Student: The target is flavin reductase from Arthrobacter: MEITGPLESQQFSPQEPSQDDIDEYRRLSAEQAAGVAVVSTVWKGRDYAATVSAYLSVSYDPPTMLVSLYEGSRIAQAVAASGQWALTILTTDQRRQANWLASPGTPVEGLLAQVPFRRGPATGCAVLDGGLAYFEAATTAVHEAATHLLVVGEVVSMGSDAQWHPGISPLLHYAGDYRSLKAQ

The starting minibinder is: MSKKEQYKEYLDEKFGEGAQDEFIESGMSQRILEFVKENNLDMTTEDIFDLFDSVAEYAKENGLDPFDIQ

Co-folded model of the target and the binder:
Amino acid sequence: MEITGPLESQQFSPQEPSQDDIDEYRRLSAEQAAGVAVVSTVWKGRDYAATVSAYLSVSYDPPTMLVSLYEGSRIAQAVAASGQWALTILTTDQRRQANWLASPGTPVEGLLAQVPFRRGPATGCAVLDGGLAYFEAATTAVHEAATHLLVVGEVVSMGSDAQWHPGISPLLHYAGDYRSLKAQ
Amino acid sequence: MSKKEQYKEYLDEKFGEGAQDEFIESGMSQRILEFVKENNLDMTTEDIFDLFDSVAEYAKENGLDPFDIQ
Repeated sequence: MEITGPLESQQFSPQEPSQDDIDEYRRLSAEQAAGVAVVSTVWKGRDYAATVSAYLSVSYDPPTMLVSLYEGSRIAQAVAASGQWALTILTTDQRRQANWLASPGTPVEGLLAQVPFRRGPATGCAVLDGGLAYFEAATTAVHEAATHLLVVGEVVSMGSDAQWHPGISPLLHYAGDYRSLKAQ
Repeated sequence: MSKKEQYKEYLDEKFGEGAQDEFIESGMSQRILEFVKENNLDMTTEDIFDLFDSVAEYAKENGLDPFDIQ
């Protein structure tokens, strides 16, 4: 008796995907609209920062966040080494800052000089001025997942710096572009 | 002429048509800061972001996605 199994749509052996499967996953996963934030840390006296959309709230009690970082990136290495980091949730006014910090490559002295920021009171990590919210986190776990590190941190400080104005809105990323919410 | 167009013309004149490709390949933000320093350009943050936008638009027009949002 021949059993017709599930479609061959990558359900059975994820460690064997073709390049076509990877490309299709990239295309489909871009349908996830996501909030845009900047993750930052300090390591050996240098600031590291990168724009991310792969972050989430894990738990309210205790307050816990997760960020997914490409393991080969300078930000991932710095965050893993420092054991602490900050995350600033951006507004649509900060689209250009998000683009500036999204560029691949090594953070260098002067990169954050183009971006207004202050030091987080608990960690000293850079917190971008004017964000909707910020969190400072102490890393509690780092998990490897494929090409990425999942960095879990307990929140040790948090707040908000955004001033109300008409049109303030979270910065979103969807299908390769920045987006904003329609005001209600 | 917009600053974006001015910077594109400047880069093409100084480095040839492939200059924006070099910026993309070298990590755009890092390379732009080096370019400003190497050429002693008097640029504000807005000017630097205008240059960045020009390179990013060029990359997008040529099917390149220089942004690594995760």

Every structure and effect on binding here comes from computation, not experiment. What do E46R and F52Y do together in the first trial?

Tutor: The pair underperforms in silico, so the starting design remains the reference. Binder Glu46 grazes target Arg96, while Phe52 rests against target Asn99, Trp100 and Ser103. The variant has no reliable placement; charge repulsion or crowding by the added hydroxyl could be responsible.

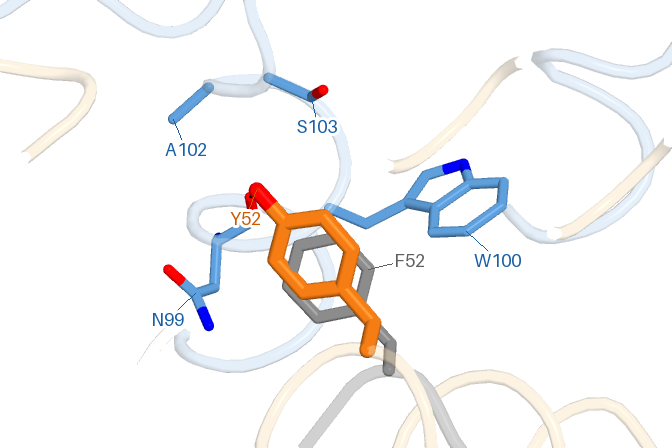
F52Y, with the old side chain gray, the new one orange, and target Asn99, Trp100, Ala102 and Ser103 blue. Here and below, any dashes link polar atoms that lie close in one sampled model; the text counts only contacts that most of the models share.

Student: What about F52H alone?

Tutor: It is predicted to bind more tightly and becomes the reference. On binder helix 4, histidine keeps the packing against target Asn99 and Trp100, though not Ser103. Binder Asp53 gains a hydrogen bond to Asn99, and binder Pro66 and Asp68 reach target Ala102 and Arg26, respectively. A smaller, polar ring may suit this partly polar patch.

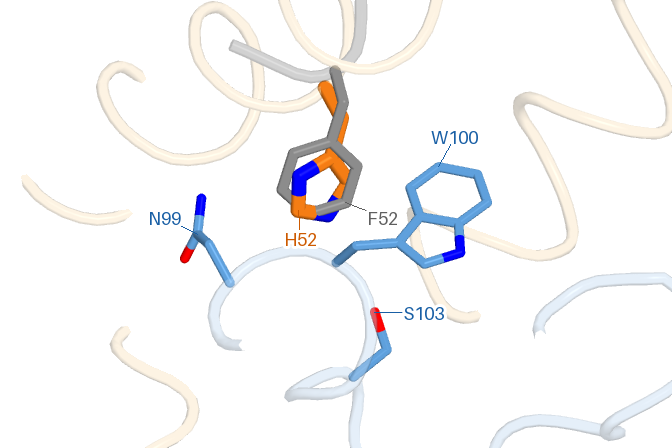
F52H beside target Asn99, Trp100 and Ser103.

Student: How does S29Y fare?

Tutor: It is inferior by the score. Ser29, on binder helix 3, hydrogen-bonds to target Ser103 and the backbone of Trp100. The variant's placement is uncertain, but tyrosine seems too long to reproduce that arrangement.

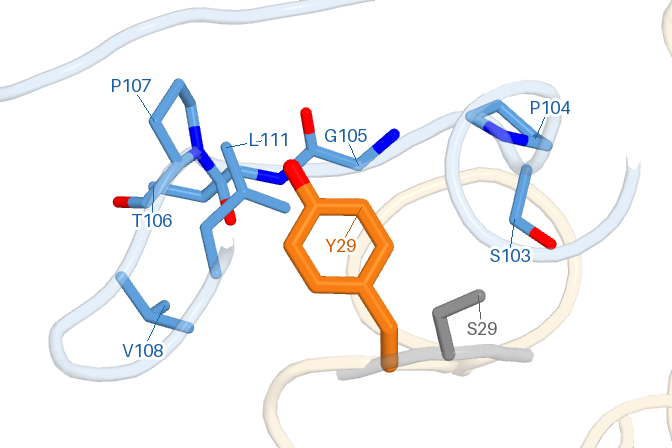
S29Y with target Ser103, Pro104, Val108 and Leu111.

Student: And D50V with D53S?

Tutor: That design is expected to be a far weaker binder, and it has no dependable pose. Both binder aspartates form salt bridges with target Arg96, and Asp53 also bonds to Asn99. Losing the negative charges probably matters, though their shares cannot be separated.

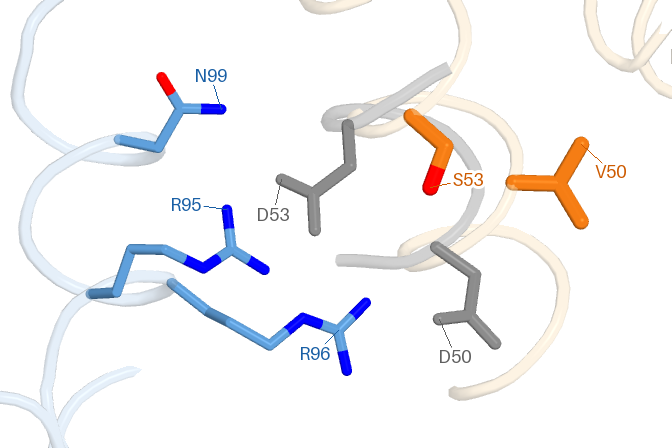
D50V and D53S overlaid on the reference pose, with target Arg95, Arg96 and Asn99.

Student: What happens with L33G and D50H?

Tutor: The calculation strongly disfavors them and settles on no clear pose. Glycine removes the binder side chain lying against target Trp100 and Gly110, and may loosen helix 3. Histidine replaces an acid paired with target Arg96. Either could hurt.

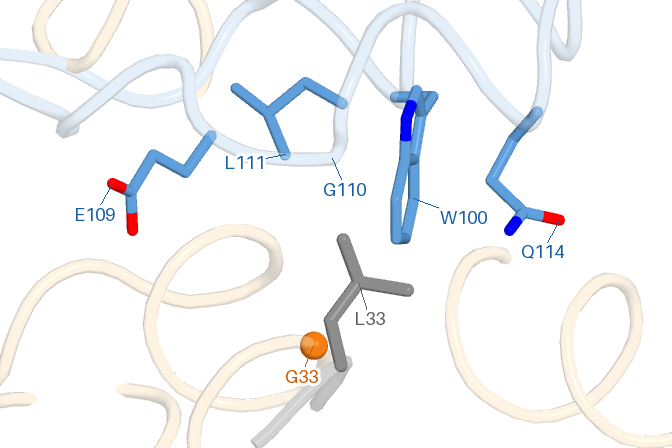
L33G overlaid on the reference pose, with target Trp100, Gly110 and Leu111.

Student: And L33V by itself?

Tutor: It is about level by the score, so the reference keeps leucine. Valine still touches target Trp100 and Gly110, suggesting that a smaller hydrophobic group suffices. Binder Ile32 gains contact with Trp100, while binder Gln70 loses its hydrogen bonds to target Ser53.

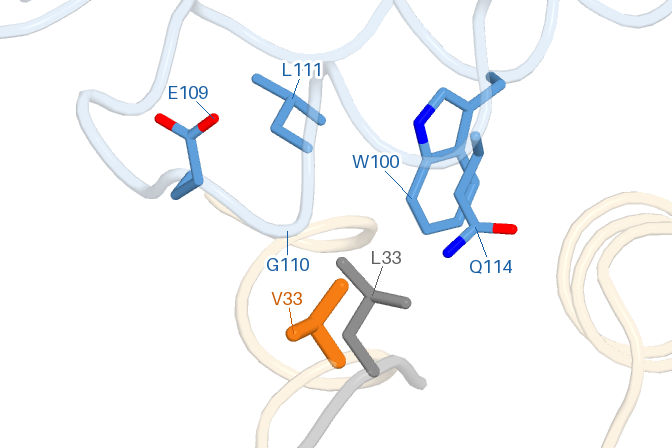
L33V near target Trp100, Gly110 and Leu111.

Student: What does D53Y do?

Tutor: It is predicted to bind much more weakly, without a trustworthy pose. Tyrosine removes the carboxylate that engages target Arg96 and Asn99, and a bulky neutral ring is presumably a poor substitute.

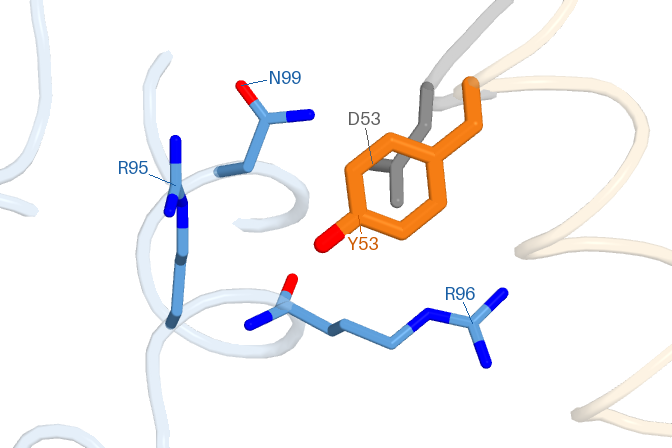
D53Y with target Arg95, Arg96 and Asn99.

Student: How about M28D with I48Q?

Tutor: They underperform badly in silico. Binder Met28 only brushes target Ser103, whereas Ile48 leans on target Trp100. Making that hydrophobic contact polar could be costly, but with paired mutations and no reliable pose, the cause stays open.

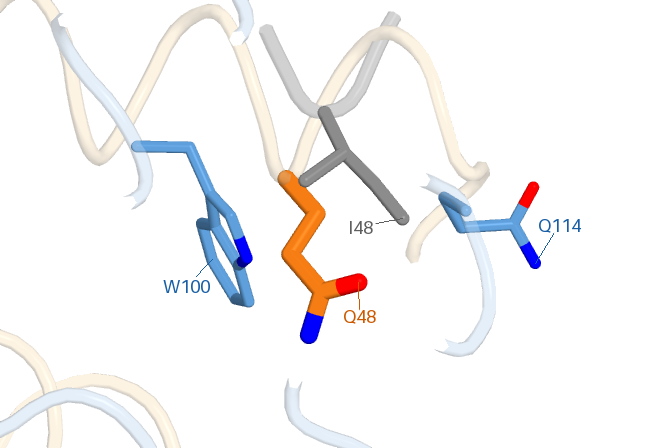
I48Q beside target Trp100 and Gln114.

Student: What comes of F23K?

Tutor: It is expected to be a much stronger binder and becomes the reference. Neither residue, on binder helix 2, steadily touches the target, so direct contacts do not explain this. Elsewhere, binder Ile32 gains packing against target Trp100, and binder Phe67 against Asn99 and Ala102, while hydrogen bonds from binder Ser29, Asp53 and Lys60 to target Ser103, Asn99 and Gly176 disappear. The binder may settle differently.

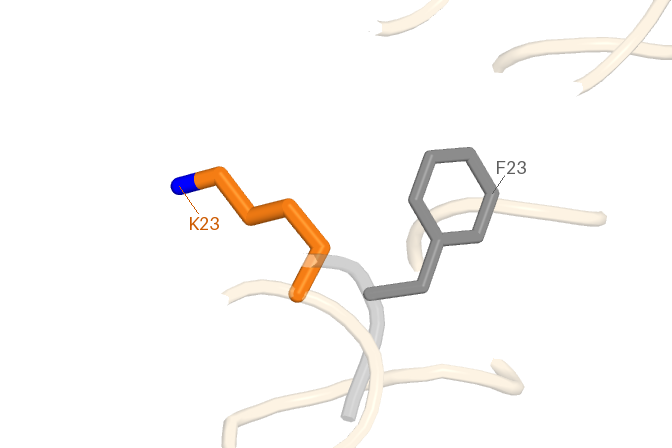
F23K, with no target residue close enough to draw.

Student: And D65E with D68K?

Tutor: The calculation favors this pair, and both join the reference. In the binder's terminal loop, position 65 has no lasting target contact before or after. Lys68, like the aspartate, bonds backbone to backbone with target Ala102 and rests against Pro104. Binder Ile32 loses its Trp100 contact. None of this explains the gain, and neither mutation can be credited alone.

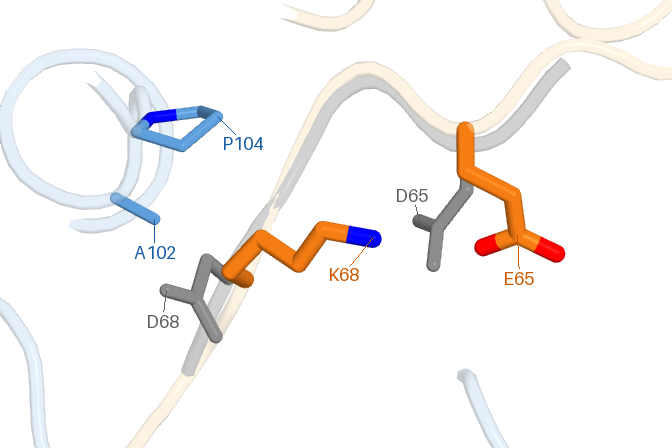
D65E and D68K with target Ala102 and Pro104.

Student: What does S29Y do on this reference?

Tutor: It is far inferior by the score. Tyrosine lies against target Trp100, Ser103 and Leu111, but serine's hydrogen bonds are gone. Binder Met28 also loses its bond to Ser103, and Leu33 its contact with Leu111, although binder His52 gains a bond to Ser103. Bulk apparently cannot replace serine's close polar fit.

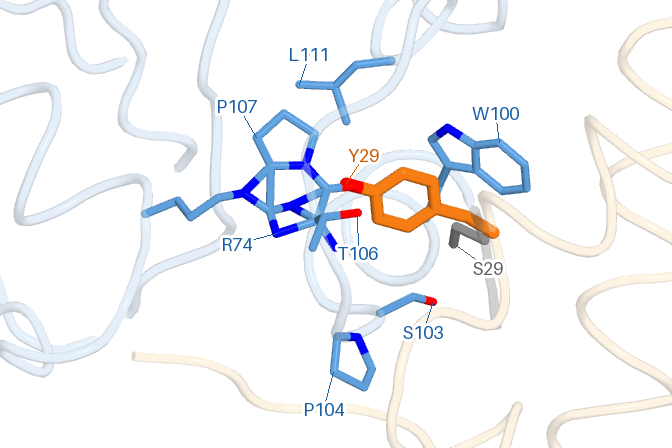
S29Y among target Trp100, Ser103, Pro104 and Leu111.

Student: How does I48R compare?

Tutor: It is predicted to bind more weakly. Arginine touches and hydrogen-bonds to target Gln114 but gives up isoleucine's packing on Trp100. Covering that indole ring seems worth more than the new polar contact.

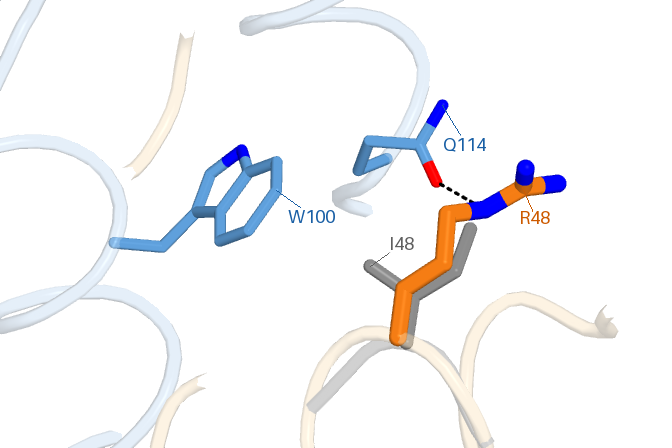
I48R with target Trp100 and Gln114.

Student: And M28R with L33A?

Tutor: The pair is heavily disfavored by the calculation. Binder Arg28 loses methionine's backbone bond to target Ser103. Ala33 merely skims target Trp100, where leucine also reaches Gly110, Leu111 and Gln114. The binder loop loses contacts with target Asn99 and Ala102 as well. Gains elsewhere, including a salt bridge from binder Lys60 to target Asp177, apparently fail to compensate, and either mutation could be responsible.

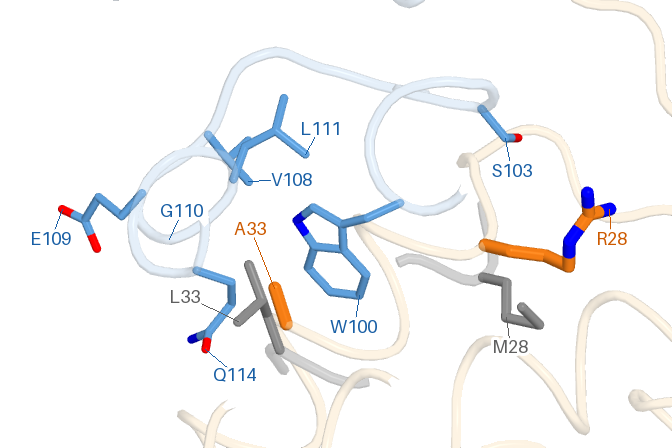
M28R and L33A with target Trp100, Ser103, Gly110 and Leu111.

Student: What about F49D?

Tutor: A far weaker binder is expected, with no convincing pose. Binder Phe49 lies against target Arg96, Trp100 and Gln114, and its backbone bonds to Arg96. Despite that nearby positive charge, a short acid probably cannot replace the ring's broad nonpolar surface.

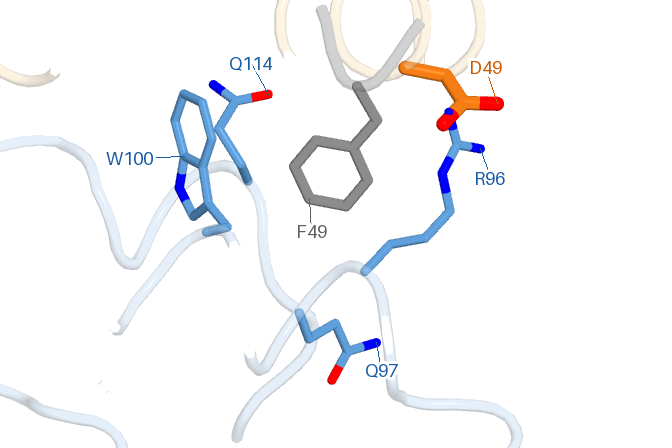
F49D overlaid on the reference pose, with target Arg96, Gln97, Trp100 and Gln114.

Student: How does D53Y fare on the current reference?

Tutor: It underperforms in silico. The salt bridge to target Arg96 vanishes, and tyrosine finds no steady contact instead. Together with the earlier trials here, this suggests the charge matters.

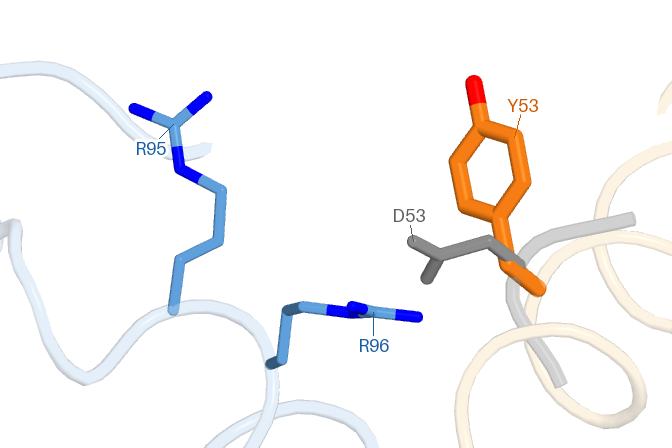
D53Y near target Arg95 and Arg96.

Student: And F49I?

Tutor: It is inferior by the score. Isoleucine still meets target Arg96 and Trp100, but loses the backbone bond to Arg96 and the contact with Gln114, which binder Ile48 picks up. Hydrophobicity alone seems insufficient without the ring's reach.

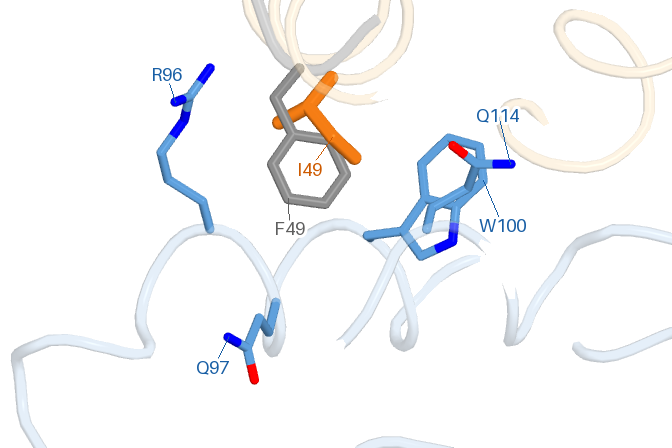
F49I with target Arg96, Gln97, Trp100 and Gln114.

Student: What does S26F change?

Tutor: Predicted binding is essentially unchanged, and the reference stays. On binder helix 2, serine grazes target Pro104 and Gly105, and phenylalanine only Pro104. Binder Gly27 gains a backbone bond with Pro104, and Gln30 a contact with target Thr106, without clear benefit.

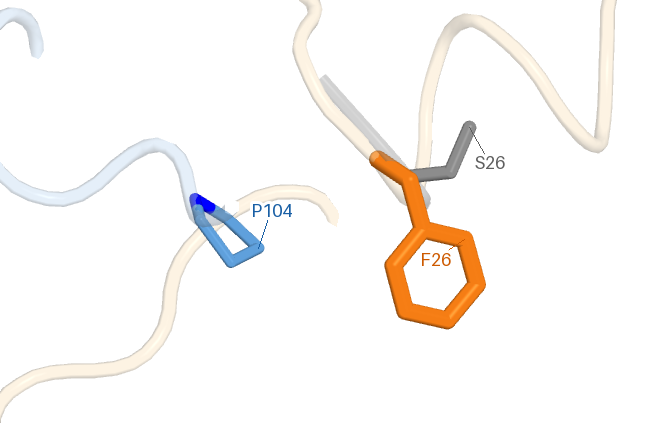
S26F beside target Pro104.

Student: Which design is best overall?

Tutor: The one carrying F23K, F52H, D65E and D68K. It is predicted to bind far more tightly than the start, with a confidently modelled interface: MSKKEQYKEYLDEKFGEGAQDEKIESGMSQRILEFVKENNLDMTTEDIFDLHDSVAEYAKENGLEPFKIQ

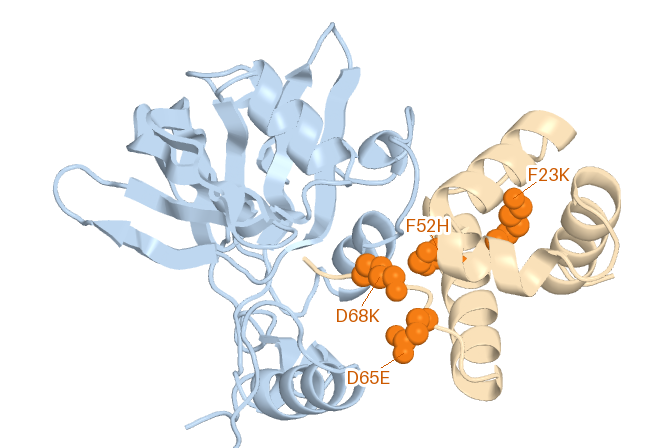
The final complex, with the target pale blue, the binder pale orange and the mutated side chains as orange spheres.

Student: So what does this target want from a binder?

Tutor: The predictions favor hydrophobic side chains around target Trp100: leucine or valine at binder position 33, isoleucine at 48 and phenylalanine at 49. Beside them, they prefer histidine at 52 and a small hydrogen-bonding serine at 29. Target Arg96 is met by the binder's acidic Glu46, Asp50 and Asp53, with the clearest evidence for Asp53.

The binder's tail extends the modelled interface, with Ile69 against target His173 and Tyr178, and Gln70 making backbone bonds to target Thr51, Ser53 and Ala54, though no trial varies either. Binder Lys23 and the Glu65 and Lys68 pair are favored without new target contacts of their own.

The predictions argue against tyrosine at 29 or 53, charged residues at 48 or 49 and, less certainly because those mutations come paired, shrinking position 33 to alanine or glycine.